Interviewer: Let's begin with the surface the binder covers. The target is the universal stress protein UspA from Clostridium, and the binder is a nanobody, a single antibody domain that makes contact largely through three loops, CDR1 to CDR3. Numbering runs sequentially along each chain.
Target sequence: MQQSIILVCITNQVDGEKLIKEGYCMADKGNLKLKILNIQNSKQSKNIKDTRLEYLFGVCKFLNVDMQVYWGNNFSDIVIDYINRNKIKQLLLGRIPKSEQDNFISKIQETFPSIQVFIQN
Starting nanobody: QVKLEESGGGLVQAGGSLRLSCAASGRTFSDDDTGWFRQTPGKERELVAAILNIFDFDHYADSVKGRFTISRDNAKSTVYLQMNSLKPEDTAVYYCAALDPDDNKIYWGPGTQVTVSS

Backbone model:
């Protein structure tokens, strides 16, 4: 039986470390595979000198965790495509404005009815 | 730049113990994430144990849980790996690593050979 995958979506460096910690604990407790999706603003996201992104890569390397970085502004479409291509079963999100969060979560659940969605407080 | 140097490797019989040390020079690494990795010929380097700032607990590979213990002595700028109940499959070159929060680079020691005989 293949191991289920939990996806952590990161859009903020400060929240990113906290999200990786929470996702790692969830994956370990639930015997899940952890994957990280980091979505960067396209105007500045091609600059590999971003020290916070580089630190997160280092942490992921220590943890043997796959982190993929996307540059773009369409958060919903990027995440939906990733979930579909990687057959994600659980999704951990950081805090975003409530109106955007509710709309995004509804779209995800309509597209993937069996996915479990968690929001870090 | 930090320079890392491992010591304490060697030949030991199965069931025995070794304690590896990784001394840092050039600076302290109390703020660094640190860990021990190991590599056998023809395989990728794998994480064995780590102390990461983002966790309240030390991380261990499943293959070493309950047998190995990582610790750090900040006053001596040294990280340790206590290896108990050693098995032949623990035979590898062990590397110390540090993730420097200032430049976000991983620095590696030259490695120390651990050989566990049957």
């Amino acid at each position: 039986m293949q191991q289920s995958i939990i996806l952590v979506c990161i859009t903020n460096q400060v929240d990113g470390e906290k999200l990786i910690k929470e996702g790692y604990c969830m994956a370990d407790k639930g015997n899940l595979k952890l994957k990280i999706l980091n979505i960067q603003n396209s105007k500045q996201s091609k600059n590999i000198k971003d020290t916070r992104l580089e630190y997160l890569f280092g942490v992921c390397k220590f943890l043997n965790v796959d982190m993929q970085v996307y540059w773009g502004n369409n958060f919903s479409d990027i995440v939906i495509d990733y979930i579909n291509r990687n057959k994600i079963k659980q999704l951990l999100l950081g805090r975003i404005p409530k109106s955007e969060q509710d709309n995004f979560i509804s779209k995800i659940q309509e597209t993937f009815p069996s996915i479990q969605v968690f929001i870090q407080n | 730049q930090v320079k890392l140097e491992e010591s304490g490797g060697g030949l030991v019989q199965a069931g025995g113990s070794l304690r590896l040390s990784c001394a840092a020079s050039g600076r302290t690494f109390s703020d660094d994430d640190t860990g021990w990795f190991r590599q056998t010929p023809g395989k990728e380097r794998e994480l064995v144990a780590a102390i990461l700032n983002i966790f309240d607990f030390d991380h261990y590979a499943d293959s070493v849980k309950g047998r190995f213990t990582i610790s750090r002595d900040n006053a001596k700028s040294t990280v340790y790996l206590q290896m108990n109940s050693l098995k032949p499959e623990d035979t590898a070159v062990y590397y110390c690593a540090a993730l420097d929060p200032d430049d976000n680079k991983i620095y590696w020691g030259p490695g120390t050979q651990v050989t566990v005989s049957s």
What does that surface look like?

Designer: It is mostly helical. Target Phe62 and Leu63 form a greasy center, flanked by Tyr24 and Tyr55. Around them lie charged residues: Glu17, Lys21, Glu54 and Lys61. The starting binder lays CDR2 over Tyr24, Phe62 and Leu63, while CDR3 reaches Thr51, Tyr55 and Lys61. Both the structures and the effects we discuss are computed, scored at the modelled interface; nothing is measured.

Interviewer: The first trial is p.Leu52Ile, in CDR2. How does it fare?

Designer: Predicted binding is stronger, so Ile52 joins the incumbent. Leu52 lies against target Phe62 and Leu63, and Ile52 touches the same two residues, so its own contacts don't explain the gain. Elsewhere, binder Asp56 now reaches Lys21 and Asn104 hydrogen-bonds to Glu54.

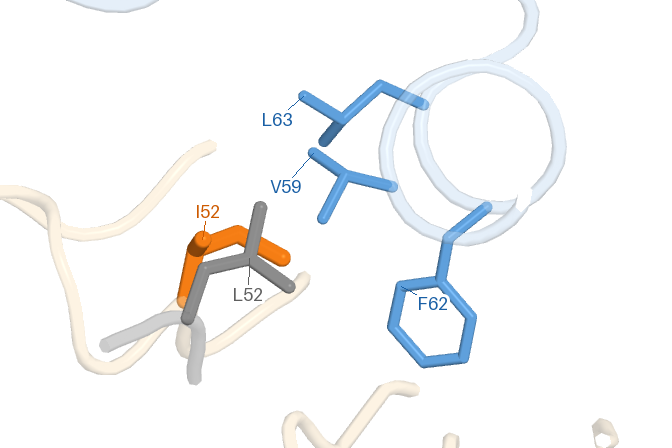
Close-up of p.Leu52Ile near target Val59, Phe62 and Leu63, with the old side chain gray, the new one orange and the target's residues blue. Each close-up shows one of several predicted models, with close polar atoms joined by dashes; the text follows the consensus of the predictions, so the two can differ.

Interviewer: Next is p.Asp58Ile, at the far end of CDR2.

Designer: Predicted affinity decreases sharply, and the incumbent stays. Neither Asp58 nor Ile58 has a steady target contact, so any cost is probably indirect. Nearby, Asp33 trades its hydrogen bond to Tyr55 for a salt bridge with Lys21, Leu47 loses Leu63, and Phe55 loses Tyr24.

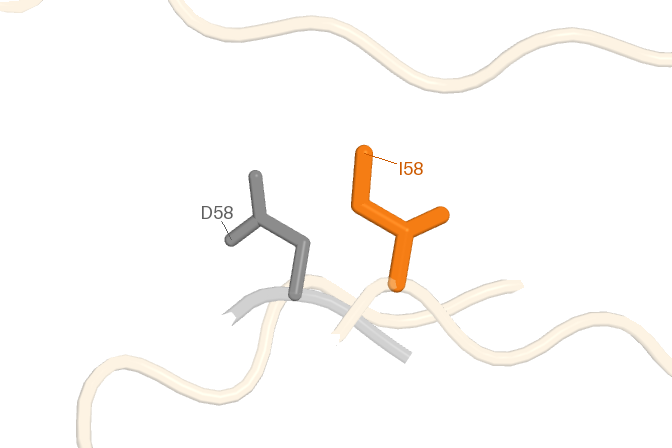
Close-up of p.Asp58Ile, with no target residue close enough to be drawn.

Interviewer: Then p.Phe55Trp, one large aromatic for another at the tip of CDR2.

Designer: It is computed to be unfavorable, and the incumbent stands. Phe55 rests on target Lys21, Tyr24 and Leu63; Trp55 keeps Lys21 and Leu63 but misses Tyr24. Asp56 also loses its salt bridge with Lys21. The larger ring may simply not settle well in this setting.

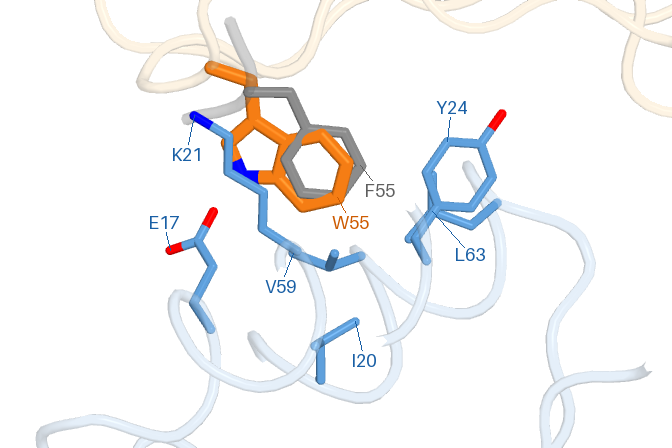
Close-up of p.Phe55Trp beside target Glu17, Ile20, Lys21, Tyr24, Val59 and Leu63.

Interviewer: The next trial pairs p.Gly35Asn, in CDR1, with p.Asp56Ile, in CDR2.

Designer: Predicted binding is much weaker, and the pair is dropped. In the incumbent, Gly35 only grazes Phe62, while Asp56 forms a salt bridge with Lys21. The double variant yields no pose reliable enough to read new contacts from. Isoleucine cannot replace that salt bridge, but the trial doesn't separate the two substitutions.

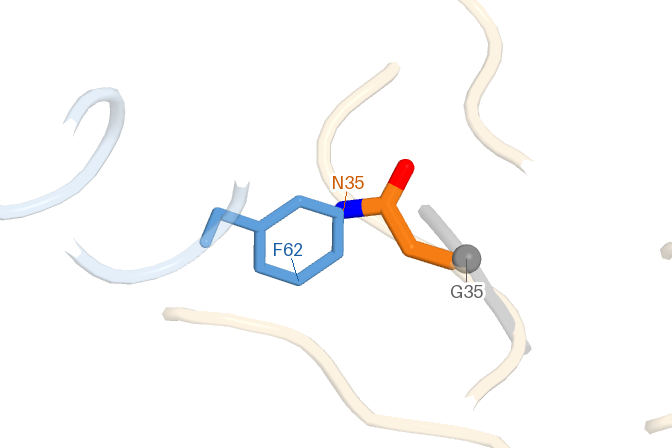
Close-up of p.Gly35Asn, laid onto the earlier design's pose, near target Phe62.

Interviewer: What about p.Gly35Tyr by itself?

Designer: Again, predicted affinity decreases by a large margin, and Gly35 stays. Glycine has no side chain and sits lightly by Phe62. Tyrosine brings a big ring, and the model no longer places the complex with confidence. Lack of room is a plausible reason.

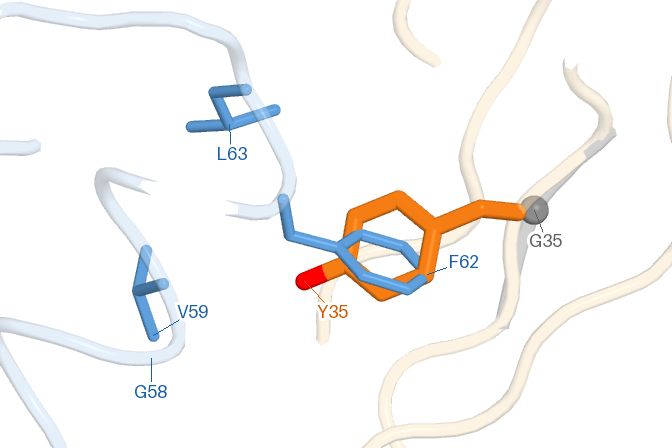
Close-up of p.Gly35Tyr, laid onto the earlier design's pose, near target Gly58, Val59, Phe62 and Leu63.

Interviewer: Now p.Ala50Phe, at the start of CDR2, facing the same phenylalanine.

Designer: This is computed to be strongly unfavorable; the incumbent is unchanged. Ala50 makes a small, greasy contact with target Phe62. Phenylalanine is greasy too, yet its predicted pose is unreliable, which suggests that size, not polarity, is the problem.

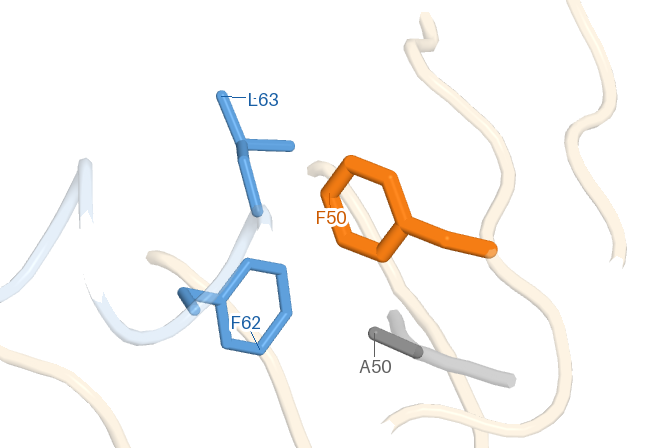
Close-up of p.Ala50Phe near target Phe62 and Leu63.

Interviewer: Another pair: p.Phe57Tyr in CDR2 plus p.Leu99Pro in CDR3.

Designer: Predicted binding is reduced, so neither goes forward. Leu99 touches Tyr55, Gly58, Val59 and Phe62; Pro99 retains only Phe62. Tyr57 keeps Tyr24 but gives up Cys25. Asn104 also loses its contacts with Glu54 and Tyr55. The shrunken contact at 99 is a likely contributor, though the two substitutions aren't isolated.

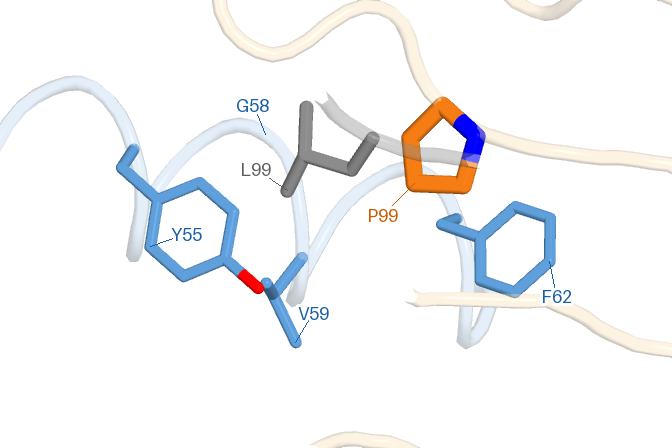
Close-up of p.Leu99Pro near target Tyr55, Gly58, Val59 and Phe62.

Interviewer: And p.Asp33Gly, in CDR1, plus p.Ile54Val, in CDR2?

Designer: Predicted binding is far weaker, and both are set aside. Asp33 hydrogen-bonds to target Tyr55, which glycine's missing side chain cannot do. Ile54 lies against Glu17, and valine is slightly shorter. With no dependable pose for the variant, the blame can't be divided.

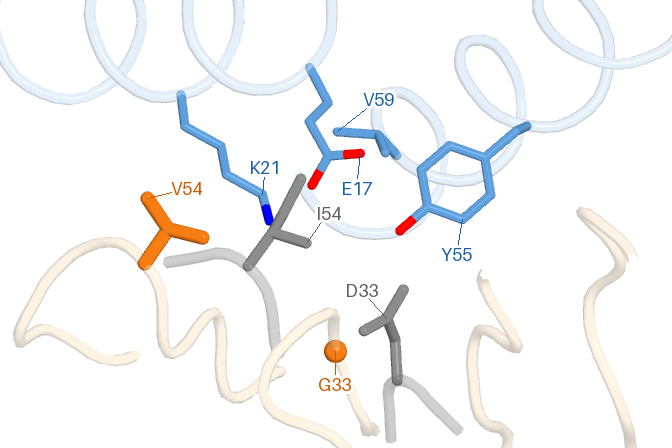
Close-up of p.Ile54Val and p.Asp33Gly near target Glu17, Lys21, Tyr55 and Val59.

Interviewer: Next, p.Ala97Trp, at the base of CDR3.

Designer: Predicted affinity drops steeply, and Ala97 remains. This alanine touches target Phe62. Tryptophan is vastly larger, and the model finds no convincing placement, so crowding is the natural suspicion.

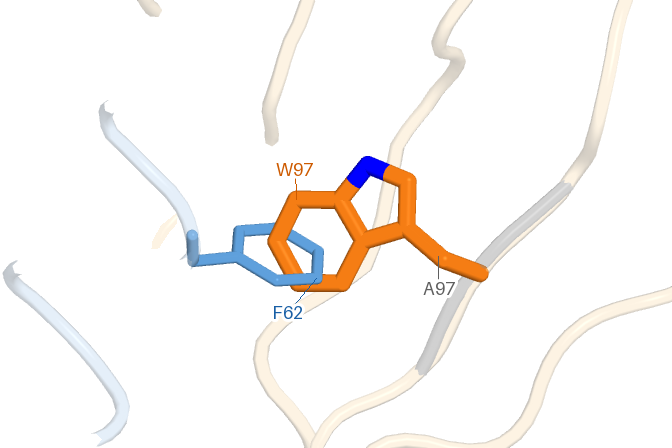
Close-up of p.Ala97Trp, laid onto the earlier design's pose, near target Phe62.

Interviewer: Back to position 55 with p.Phe55Glu. There is a lysine nearby, after all.

Designer: Even so, it is computed to be unfavorable, and Phe55 stays. Phenylalanine covers Lys21, Tyr24 and Leu63, whereas Glu55 merely brushes Cys25 and forms no salt bridge with Lys21. A charged side chain is probably a poor substitute for an aromatic ring here. Asp56 loses its own salt bridge with Lys21 as well.

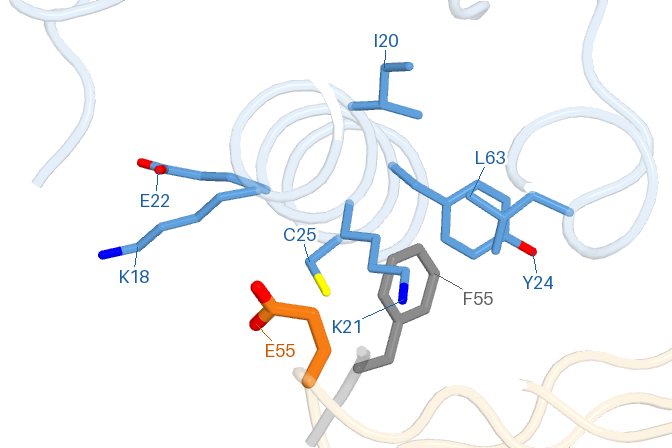
Close-up of p.Phe55Glu near target Lys18, Ile20, Lys21, Glu22, Tyr24, Cys25 and Leu63.

Interviewer: Now p.Phe55Trp returns, this time with p.Asn104Gly in CDR3.

Designer: Predicted binding is improved, and the pair becomes the incumbent. Trp55 now covers Ile20, Lys21, Tyr24 and Leu63, a broader contact than phenylalanine's. Gly104 gives up the hydrogen bond to Glu54 and only skims Thr51, Glu54 and Tyr55. Asp56 still loses its salt bridge with Lys21, as it does when Trp55 is tried alone, so that loss need not be decisive. The tryptophan seems to depend on its context, but p.Asn104Gly is never tested by itself.

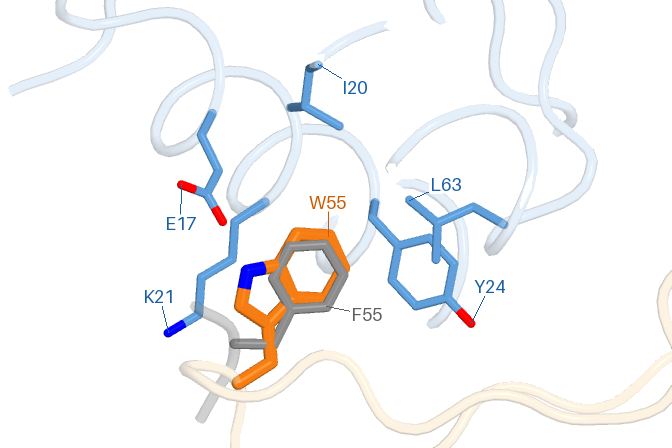
Close-up of p.Phe55Trp near target Glu17, Ile20, Lys21, Tyr24 and Leu63.

Interviewer: From there, p.Trp55Glu plus p.Asp102Tyr, the latter in CDR3.

Designer: Predicted binding is weaker, and Trp55 and Asp102 stay. Glu55 holds on to Lys21 but loses Ile20, Tyr24 and Leu63. At 102, both the old and the new side chain just graze Thr51. The lost greasy and aromatic contact at 55 is the likelier cause, in line with the earlier glutamate, though this trial can't prove it.

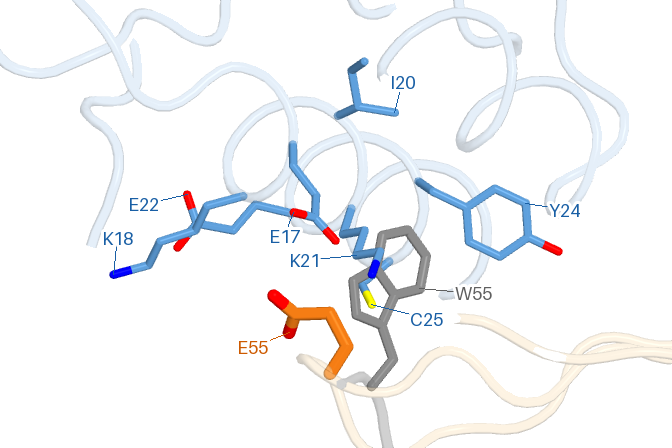
Close-up of p.Trp55Glu near target Glu17, Lys18, Ile20, Lys21, Glu22, Tyr24 and Cys25.

Interviewer: Then p.Ala97Ile plus p.Gly104Leu, both in CDR3.

Designer: Predicted affinity decreases heavily, and the incumbent holds. Ala97 touches Phe62, and Gly104 skims Thr51, Glu54 and Tyr55. Both replacements add bulk, and the predicted complex loses its reliable pose. Either could be responsible.

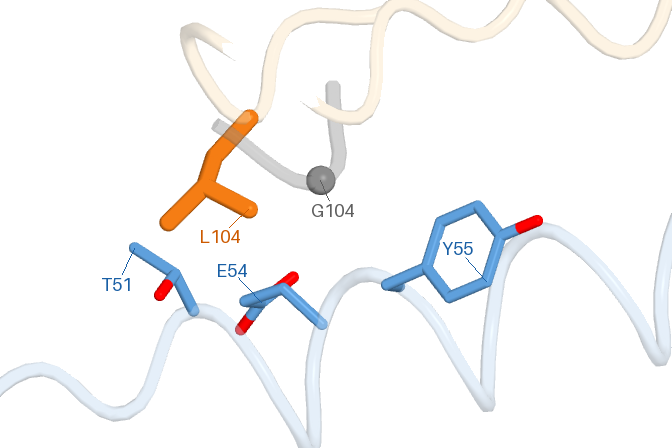
Close-up of p.Gly104Leu, laid onto the earlier design's pose, near target Thr51, Glu54 and Tyr55.

Interviewer: How about p.Asp33Leu with p.Ile106Asp, joining CDR1 and CDR3?

Designer: The pair is computed to be unfavorable and goes no further. Leu33 gains Val59 and keeps Phe62, but loses the hydrogen bond to Tyr55. Asp106 swaps greasy contact with Lys61 and Phe62 for a salt bridge to Lys61. That new bond evidently doesn't repay the combined losses, whichever substitution costs more.

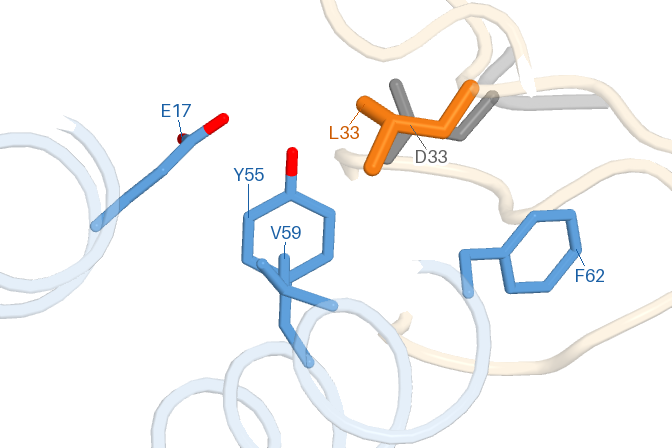
Close-up of p.Asp33Leu near target Glu17, Tyr55, Val59 and Phe62.

Interviewer: Now p.His59Met, late in CDR2.

Designer: Predicted binding is reduced, so His59 stays. Histidine hydrogen-bonds to Tyr24 and to the backbone of Leu63 while touching both residues. Methionine keeps the touch but cannot make the side-chain hydrogen bonds, which probably accounts for the loss.

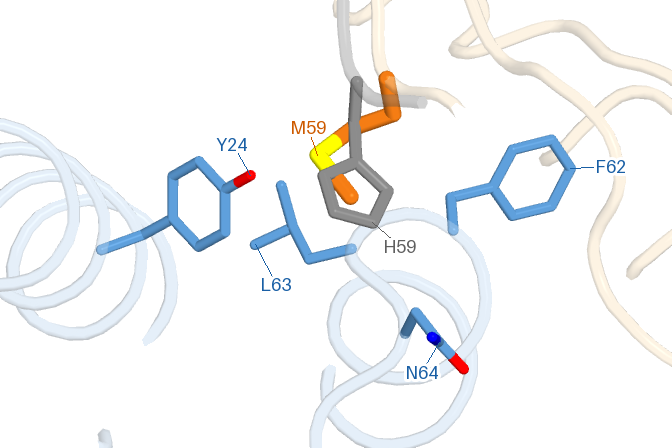
Close-up of p.His59Met near target Tyr24, Phe62, Leu63 and Asn64.

Interviewer: Position 97 again: p.Ala97Thr, a much smaller step than tryptophan.

Designer: Predicted binding is still far weaker, and alanine remains. No trustworthy pose emerges to show what Thr97 does near Phe62. Threonine is both larger and more polar than alanine, and either property could hurt in a tight, greasy spot.

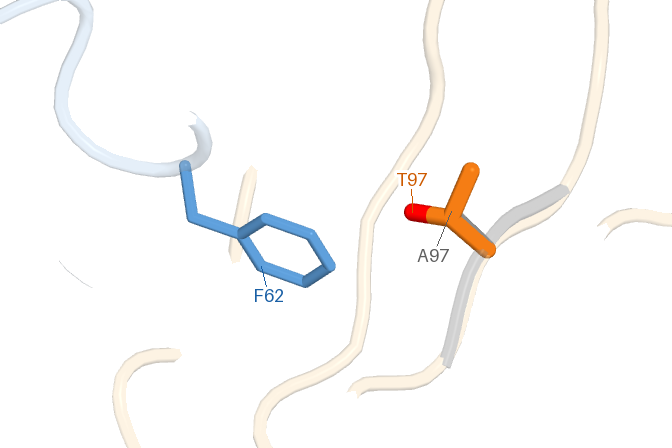
Close-up of p.Ala97Thr, laid onto the earlier design's pose, near target Phe62.

Interviewer: Next comes p.Phe57Met, in CDR2.

Designer: Predicted affinity increases, and Met57 enters the incumbent. Phe57 touches Tyr24 and Cys25; Met57 keeps only Tyr24. The contacts therefore don't explain the gain. Binder Lys105 also moves away from like-charged Lys49, but the same happens with the unfavorable p.His59Met.

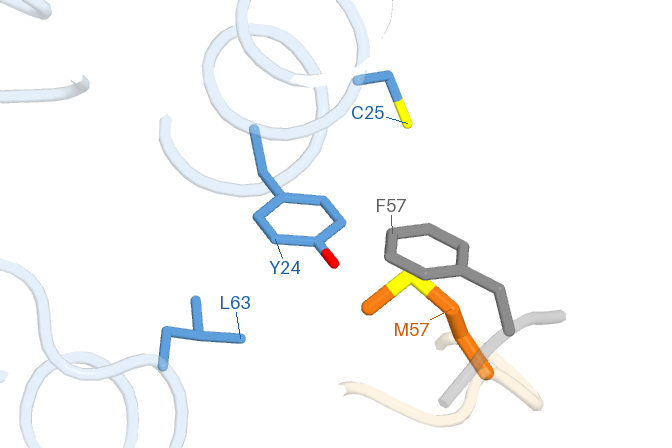
Close-up of p.Phe57Met near target Tyr24, Cys25 and Leu63.

Interviewer: And p.Ile106Thr, in CDR3?

Designer: It is computed to be strongly unfavorable, and Ile106 stays. Isoleucine spans Lys61 and Phe62, while Thr106 reaches only Phe62. Trp108 loses Lys61 too. A smaller, more polar side chain probably covers this greasy edge poorly.

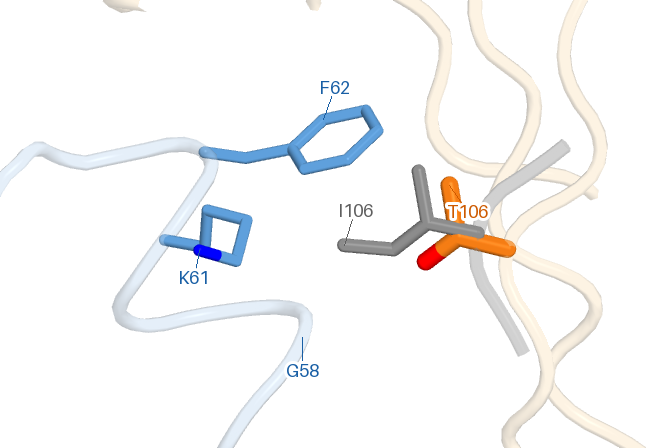
Close-up of p.Ile106Thr near target Gly58, Lys61 and Phe62.

Interviewer: Then p.Pro101Gly, also in CDR3.

Designer: Predicted binding is much weaker, and Pro101 is kept. Proline rests against Tyr55, which Gly101 scarcely meets. Asp33 also gives up Tyr55 for a salt bridge with Lys21. Losing the proline's side chain likely weakens the hold on Tyr55.

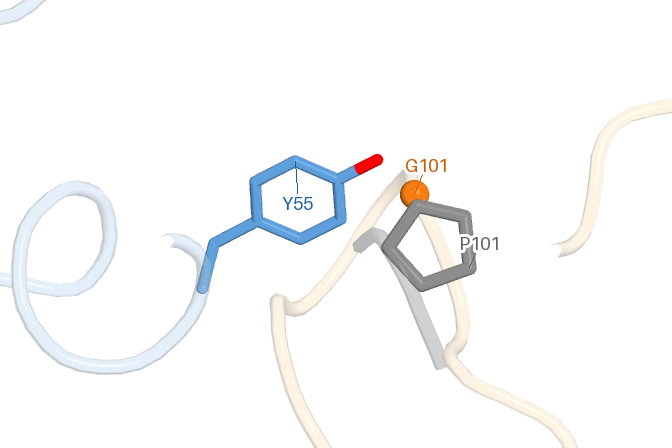
Close-up of p.Pro101Gly near target Tyr55.

Interviewer: Where does that leave the design?

Designer: The overall best is the incumbent from the p.Phe57Met trial. It carries p.Leu52Ile + p.Phe55Trp + p.Phe57Met + p.Asn104Gly, and its predicted binding is far stronger than the start's, with moderate confidence in the modelled interface.
Final nanobody: QVKLEESGGGLVQAGGSLRLSCAASGRTFSDDDTGWFRQTPGKERELVAAIINIWDMDHYADSVKGRFTISRDNAKSTVYLQMNSLKPEDTAVYYCAALDPDDGKIYWGPGTQVTVSS

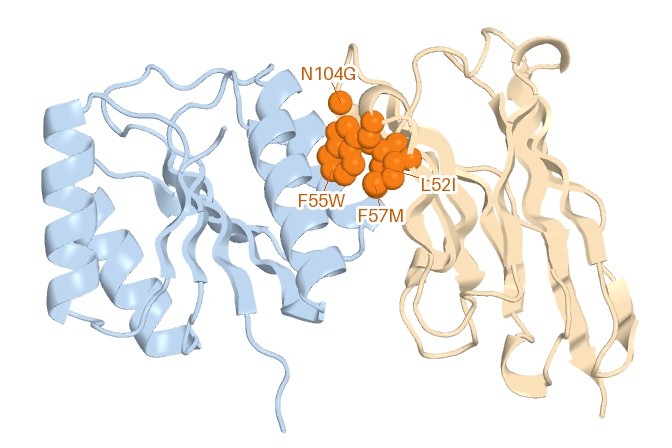
The whole final complex, with the target pale blue, the binder pale orange and the side chains that differ from the start shown as orange spheres.

Interviewer: So what does this target want from a binder?

Designer: The predictions favor a greasy, closely fitted core over Phe62 and Leu63. Isoleucine does well at 52, and at 106 it outperforms threonine. Leu99 has broad contacts worth keeping, though its only replacement is tested in a pair.

At 55 they favor a large aromatic over glutamate, despite nearby Lys21. Tryptophan helps only alongside Gly104; without it, phenylalanine does better. Methionine is favored at 57, for reasons the contacts leave open.

Polar contacts matter at the edges. His59 serves Tyr24 and Leu63, and Asp33 serves Tyr55, though Asp33 is only ever replaced in pairs. Pro101 supports the Tyr55 side.

What to avoid is bulk where space seems short: the predictions favor glycine at 35 and alanine at 50 and 97, where even threonine fares badly. They also favor keeping Asp58, which has no steady target contact, a reminder that a residue can matter without touching the target.